Changing a minibinder against a putative restriction endonuclease

The target is a putative restriction endonuclease from Kribbella sp. VKM Ac-2568.

Target sequence: MAGSCDYRPSGRLCLQPDGLVCRREDIGPNVIEHPLLLAVEVLSPATRVKDLVLKRALYEQTGVASCWMLEPDEAVLTVLELVDGRYVERVVVRGDEVFEAKLPFPVRVVPSELVG

Starting minibinder: QSFEIGNFKSSKSKKIRKGNITIELDFDEDNSKNFLDPFRFYSGKKKAFKGFRSDDYVFAFKYLENDEEEKIIKKLIKKFLSKEEIKKLLQ

All structures and binding outcomes here are computed predictions rather than measurements.

Problem: What do Glu4→Tyr, in a binder loop, and Arg53→Ala, in its first strand, do to the starting design?

Solution: Affinity is expected to hold steady. Tyr4 gives up the contact with target Cys14, while Ala53 trades packing against target Arg24 for relief from a like charge. The starting design remains the incumbent, the best so far and the basis for the next trial.

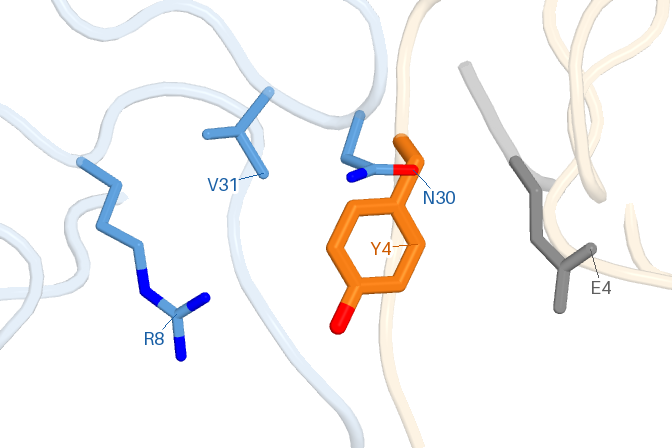
Glu4→Tyr near target Arg8, Asn30 and Val31, with the old side chain gray, the new one orange and target residues blue. The close-ups each come from a single predicted structure, whose polar contacts are dashed; only those that persist from model to model count as bonds in the text.

Problem: How do Glu29→Met, in a loop, and Phe61→Leu, in the second strand, fare?

Solution: They are expected to leave affinity about the same, so the incumbent stays. Position 29 has no lasting contact, and either side chain at 61 only grazes target Asp18 and Gly19.

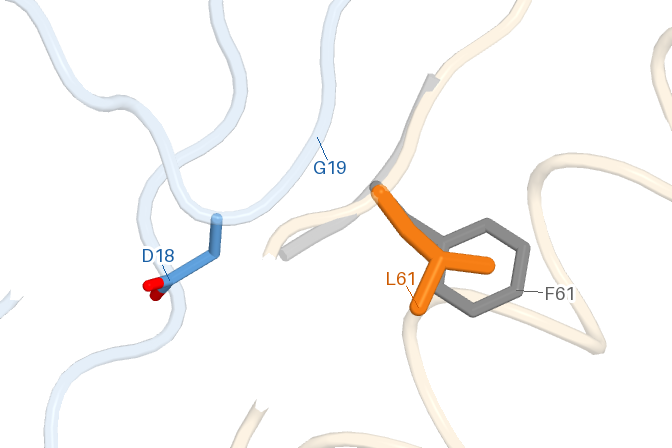
Phe61→Leu beside target Asp18 and Gly19.

Problem: What happens with Glu4→Asn and, in the binder's helix, Lys79→Ala?

Solution: Expected affinity hardly moves, and neither change is kept. Asn4 merely brushes target Cys14, and Ala79 loses the salt bridge to target Glu113, suggesting that this charge pair is dispensable.

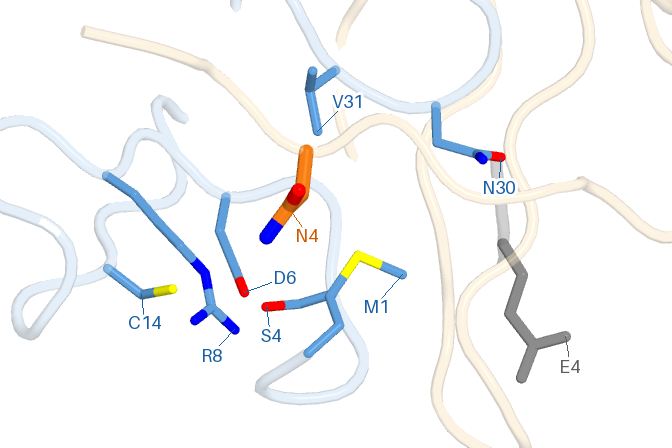
Glu4→Asn near target Cys14, Asn30 and Val31.

Problem: What about Tyr57→Asp with Phe59→His, both in the second strand?

Solution: This pair is expected to reduce affinity sharply and is dropped. Both original rings lie against target Val21 and Phe105, with Tyr57 also reaching Leu37. Polar replacements probably suit that greasy patch poorly, but the variant cannot be placed reliably, so its contacts are unknown.

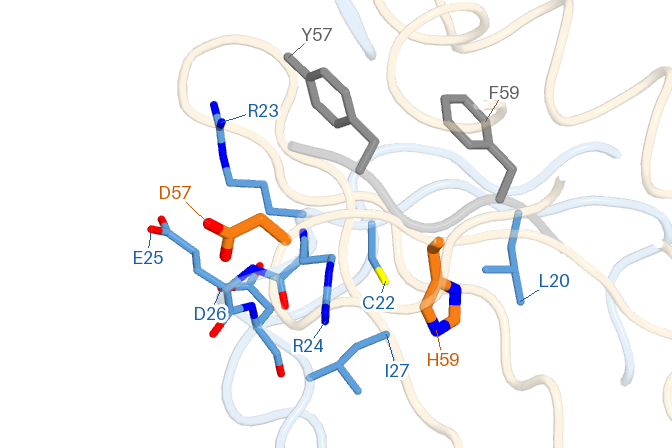
Tyr57→Asp and Phe59→His overlaid on the earlier pose, near target Cys22, Arg23 and Arg24.

Problem: How does the binder respond to Asp26→Asn, in a loop, and Leu76→Phe, in the helix?

Solution: The changes are expected to reduce affinity, so the incumbent stands. Asp26 has no regular partner, whereas Leu76 nestles among target Val40, Trp68 and Leu114. A ring may fit badly there, though the variant's pose is too uncertain to tell.

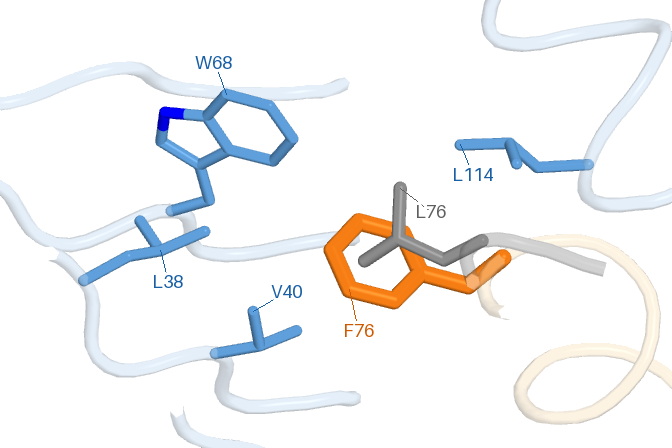
Leu76→Phe among target Leu38, Val40, Trp68 and Leu114.

Problem: What follows from Glu69→Lys and Glu84→Leu, both in the helix?

Solution: Together they are expected to enhance affinity, and this becomes the incumbent. Lys69 still rests on target Val42 and adds a hydrogen bond to its backbone. Leu84 reaches target Phe105, where the glutamate made no stable contact, and binder Lys83 settles against Phe105 and Val107. Covering more hydrophobic surface plausibly helps, as might removing an acid near target Asp18.

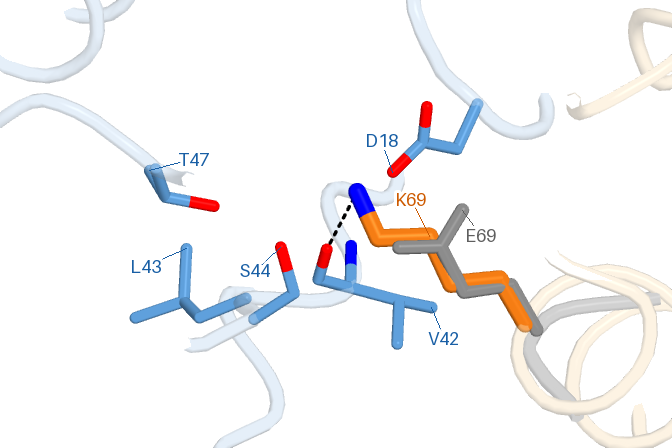
Glu69→Lys near target Asp18, Val42 and Ser44.

Problem: What do Arg40→Gln, in a loop, and Lys69→Val do?

Solution: No real change in affinity is expected, and Lys69 stays. Position 40 remains out of contact. Val69 lies against target Asp18 and Val42 without the hydrogen bond, so that bond seems optional.

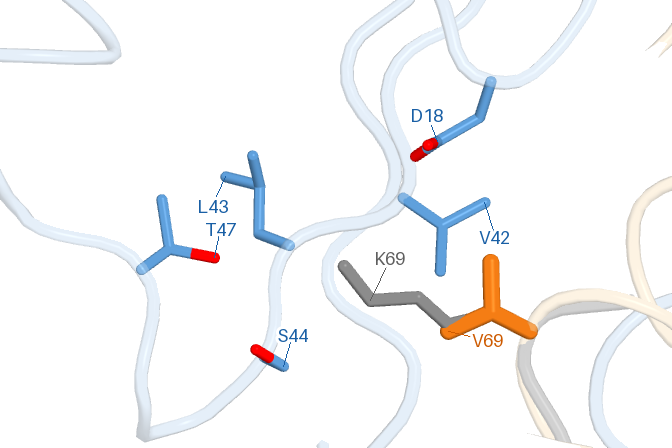
Lys69→Val near target Asp18 and Val42.

Problem: How do Ala60→Gln, in the second strand, and Ile72→Val, in the helix, compare with the incumbent?

Solution: They are expected to reduce affinity and are set aside. Gln60 preserves both the backbone bond and the packing with target Leu20. The shorter Val72 keeps target Val42 and picks up Leu70, but loses Pro72, Leu114 and Val115. That thinner packing may be the cost, although neither change is tested alone.

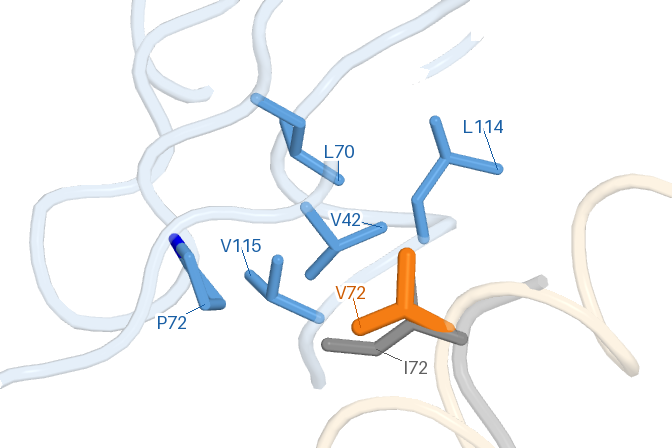
Ile72→Val among target Val42, Leu70, Pro72, Leu114 and Val115.

Problem: What about Arg40→Met with Lys69→His?

Solution: Affinity is expected to stay level, leaving the incumbent in place. Met40 finds no partner, and His69 touches target Val42 and Ser44 without the hydrogen bond. Position 69 apparently accepts quite different side chains.

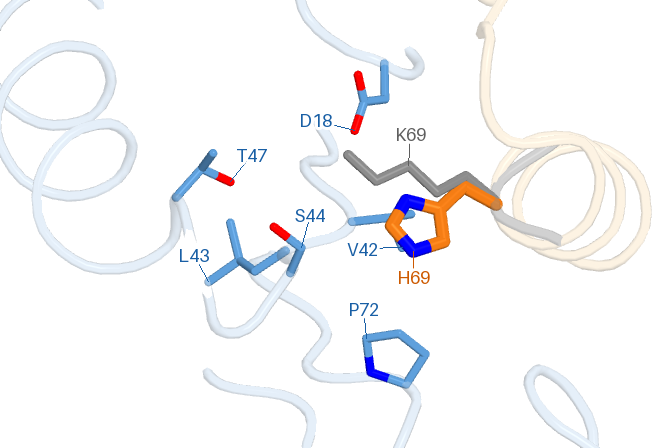
Lys69→His near target Val42 and Ser44.

Problem: What comes of the neighbouring loop changes Asn34→Val and Phe35→Thr?

Solution: Their expected effect on affinity is negligible, and they are not kept. Neither position holds onto the target before or after.

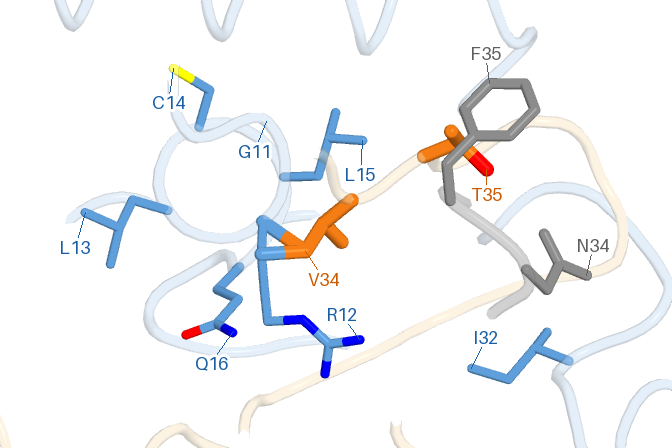
Asn34→Val and Phe35→Thr, with target Arg12, Leu13 and Cys14.

Problem: How do Asn31→Trp and Pro38→Val, also loop changes, fare?

Solution: Expected affinity is much the same, and the incumbent carries on. Both positions stay clear of the target, so even the large tryptophan adds no packing.

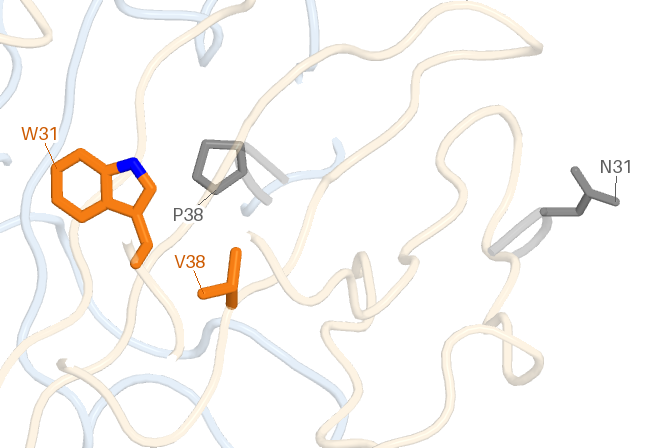
Asn31→Trp and Pro38→Val, with no target residue close enough to draw.

Problem: What happens with Val58→Ile, in the second strand, and Ile77→Phe, in the helix?

Solution: The pair is expected to enhance affinity and gives a new incumbent. Ile58 retains the backbone bond to target Cys22 and the packing against Cys22, Arg24 and Ile27. Phe77 reaches target Gly19, Leu20 and Val21, where isoleucine had no consistent contact. The ring looks like the larger contribution, but the pose also adjusts, bringing binder Tyr57 to target Arg23 and binder Leu76 to target Val109.

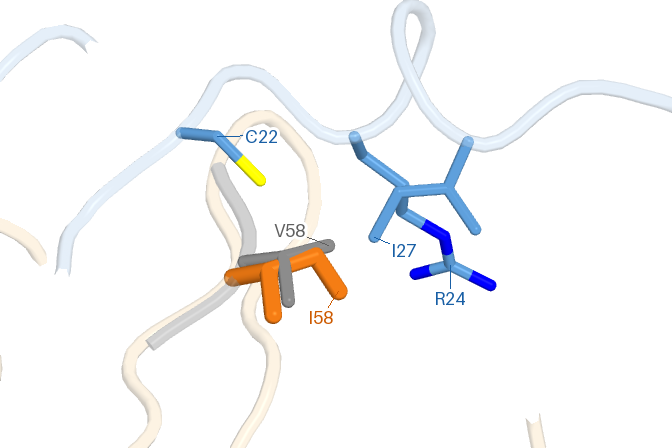
Val58→Ile beside target Cys22, Arg24 and Ile27.

Problem: What do the loop changes Ile21→Tyr and Asp55→Glu do?

Solution: They are expected to make little difference to affinity and are left behind. Position 21 is out of contact in both designs, and either acid at 55 only skims target Arg24.

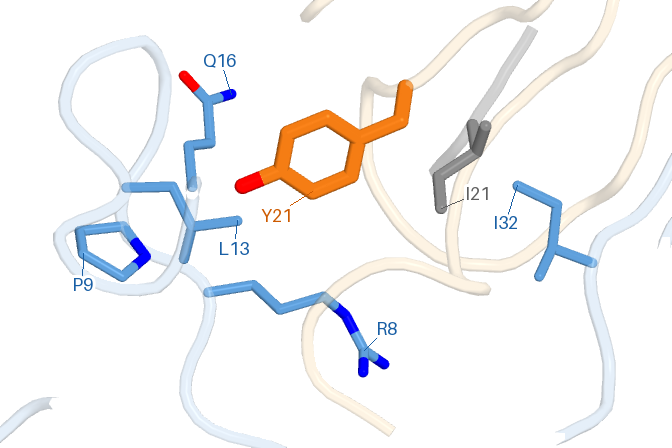
Ile21→Tyr, with target Arg8, Pro9 and Leu13.

Problem: How does Lys62→His, in the second strand, fare alongside Leu76→Phe?

Solution: The combination is expected to reduce affinity greatly, so it is discarded. His62 keeps the backbone bond to target Asp18 and hydrogen-bonds to Gln16, but loses the salt bridge and packing with Asp18. Phe76 exchanges target Val109 for Leu70. Either could be responsible, though both variants carrying Phe76 fall behind, which suggests leucine fits this pocket better.

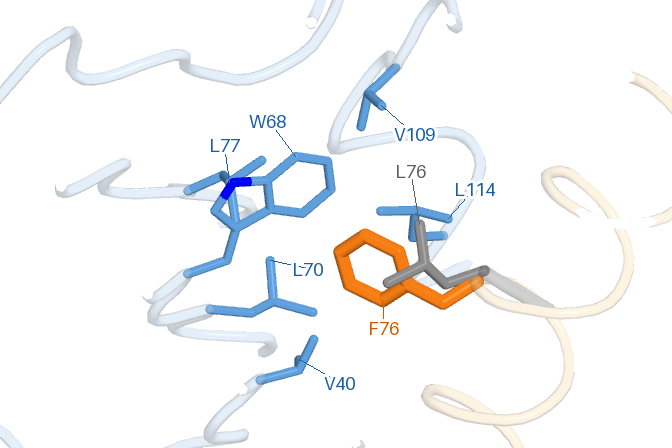
Leu76→Phe among target Val40, Trp68, Leu70, Val109 and Leu114.

Problem: What about Arg53→Met with Ala60→Gly?

Solution: Affinity is expected to be roughly unchanged, and the incumbent stays. Met53 lies against target Arg24 without the like charge. Gly60 loses its packing on target Leu20 but keeps the backbone bond, which may be what matters most there.

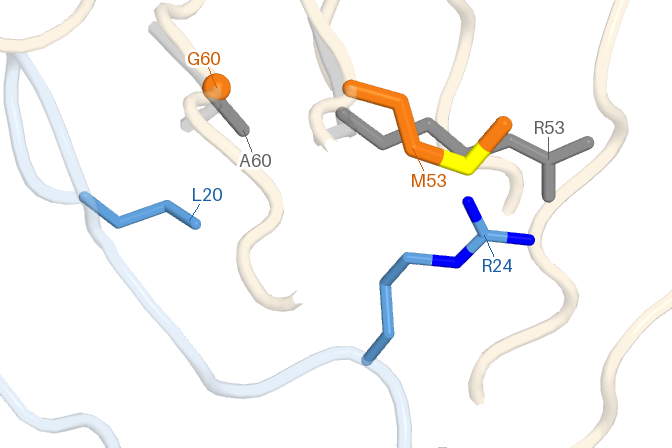
Arg53→Met and Ala60→Gly beside target Arg24 and Leu20.

Problem: What follows from Asp56→Phe, just before the second strand, and Ile73→Met, in the helix?

Solution: These are expected to reduce affinity substantially and are not adopted. Phe56 loses the backbone bond to target Arg24, while Met73 trades target Gly19 for Val40. Binder Phe49 also slips off target Gln16 and Leu20. The end of the strand pairing may be loosening, though the two effects cannot be separated.

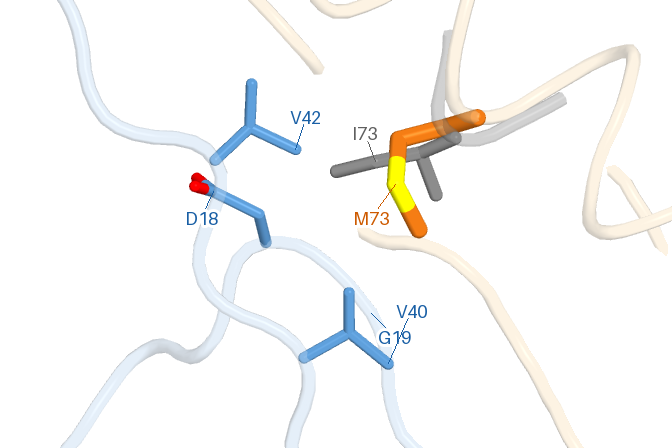
Ile73→Met among target Asp18, Gly19, Val40 and Val42.

Problem: How do Glu65→Leu, in the loop before the helix, and Phe80→Met, within it, fare?

Solution: They are expected to enhance affinity, and both join the incumbent. Leu65 makes a new contact with target Asp18, while binder Lys62 and Lys83 gain hydrogen bonds to the backbones of target Gln16 and Pro106. Met80 keeps target Trp68, Pro104, Phe105 and Val107 but lets go of Val21 and Leu38. Losing an acid near Asp18 may help, or flexible methionine may let the helix seat better.

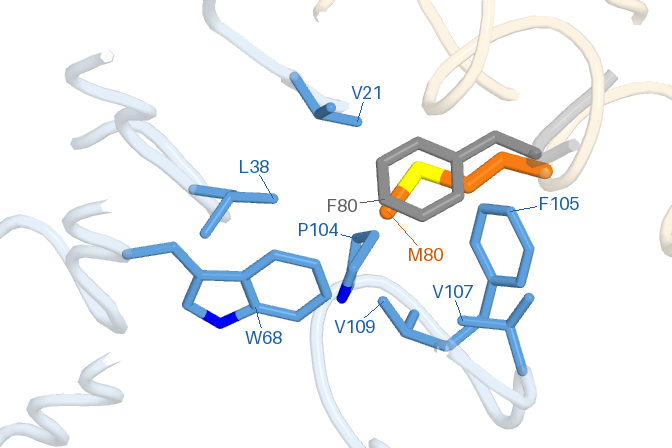
Phe80→Met among target Trp68, Pro104, Phe105 and Val107.

Problem: What do the loop changes Ile5→Phe and Phe35→Arg do?

Solution: Expected affinity stays about level, so neither is kept. Arg35 has no partner, but Phe5 gains a broad patch including target Leu15, Pro17, Leu36 and Tyr59. Binder Lys62 loses its bond to target Gln16, yet the contacts do not clearly explain why the new packing brings no gain.

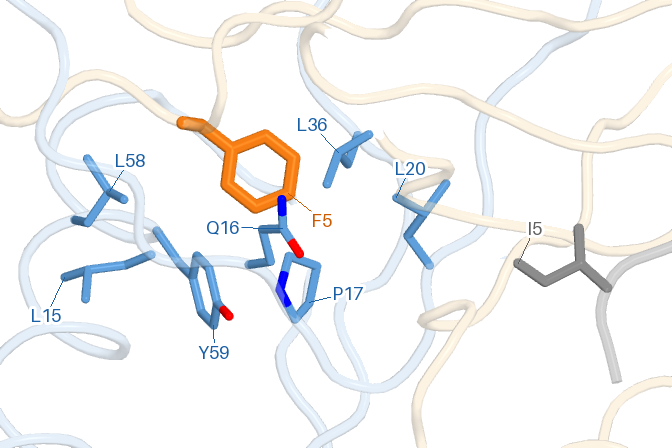
Ile5→Phe among target Leu15, Pro17, Leu36 and Tyr59.

Problem: What happens with Lys15→Trp, in a loop, and Ile58→Lys?

Solution: This pair is expected to reduce affinity severely, and the incumbent stands. Position 15 has no contact either way. The binder adopts a different pose, with Lys58 bonding to the backbone of target Arg24 instead of Cys22 and losing the isoleucine's packing. A positive charge probably sits poorly between target Ile27 and Arg24.

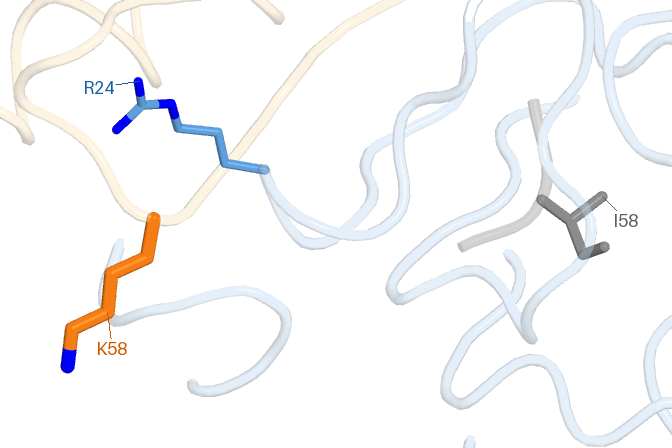
Ile58→Lys beside target Arg24.

The best design overall carries Val58→Ile, Glu65→Leu, Glu69→Lys, Ile77→Phe, Phe80→Met and Glu84→Leu. Its interface is modelled with confidence, and it is expected to bind far more strongly than the starting design.

Final minibinder: QSFEIGNFKSSKSKKIRKGNITIELDFDEDNSKNFLDPFRFYSGKKKAFKGFRSDDYIFAFKYLLNDEKEKIIKKLFKKMLSKLEIKKLLQ

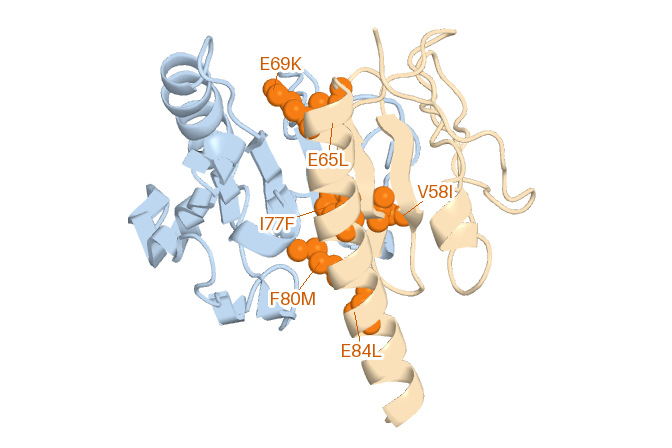
The whole final complex, with the target pale blue, the binder pale orange and the side chains that differ from the start as orange spheres.

For this target, the predictions favor a strand paired with the target's own, with binder positions 56, 58, 60 and 62 bonding to the backbones of target Arg24, Cys22, Leu20 and Asp18. They favor aromatic rings at 57 and 59 over target Val21 and Phe105, a branched hydrophobic residue at 58, a small one at 60, and lysine at 62 for the charge of Asp18.

Beside that strand, they favor a helix with a hydrophobic face: Ile72 and Ile73 around target Val42, Leu76 and Met80 against Trp68, Phe77 over Gly19 to Val21, and Leu84 on Phe105. Near target Asp18, they favor leucine at binder position 65 and lysine, valine or histidine at 69.

Since changes come in pairs, the cautions are inferences. The predictions argue against polar or charged residues at 57 to 59, rings at 56 or 76, histidine at 62 and a shorter side chain at 72, and they show little return from changing loops that stay clear of the target.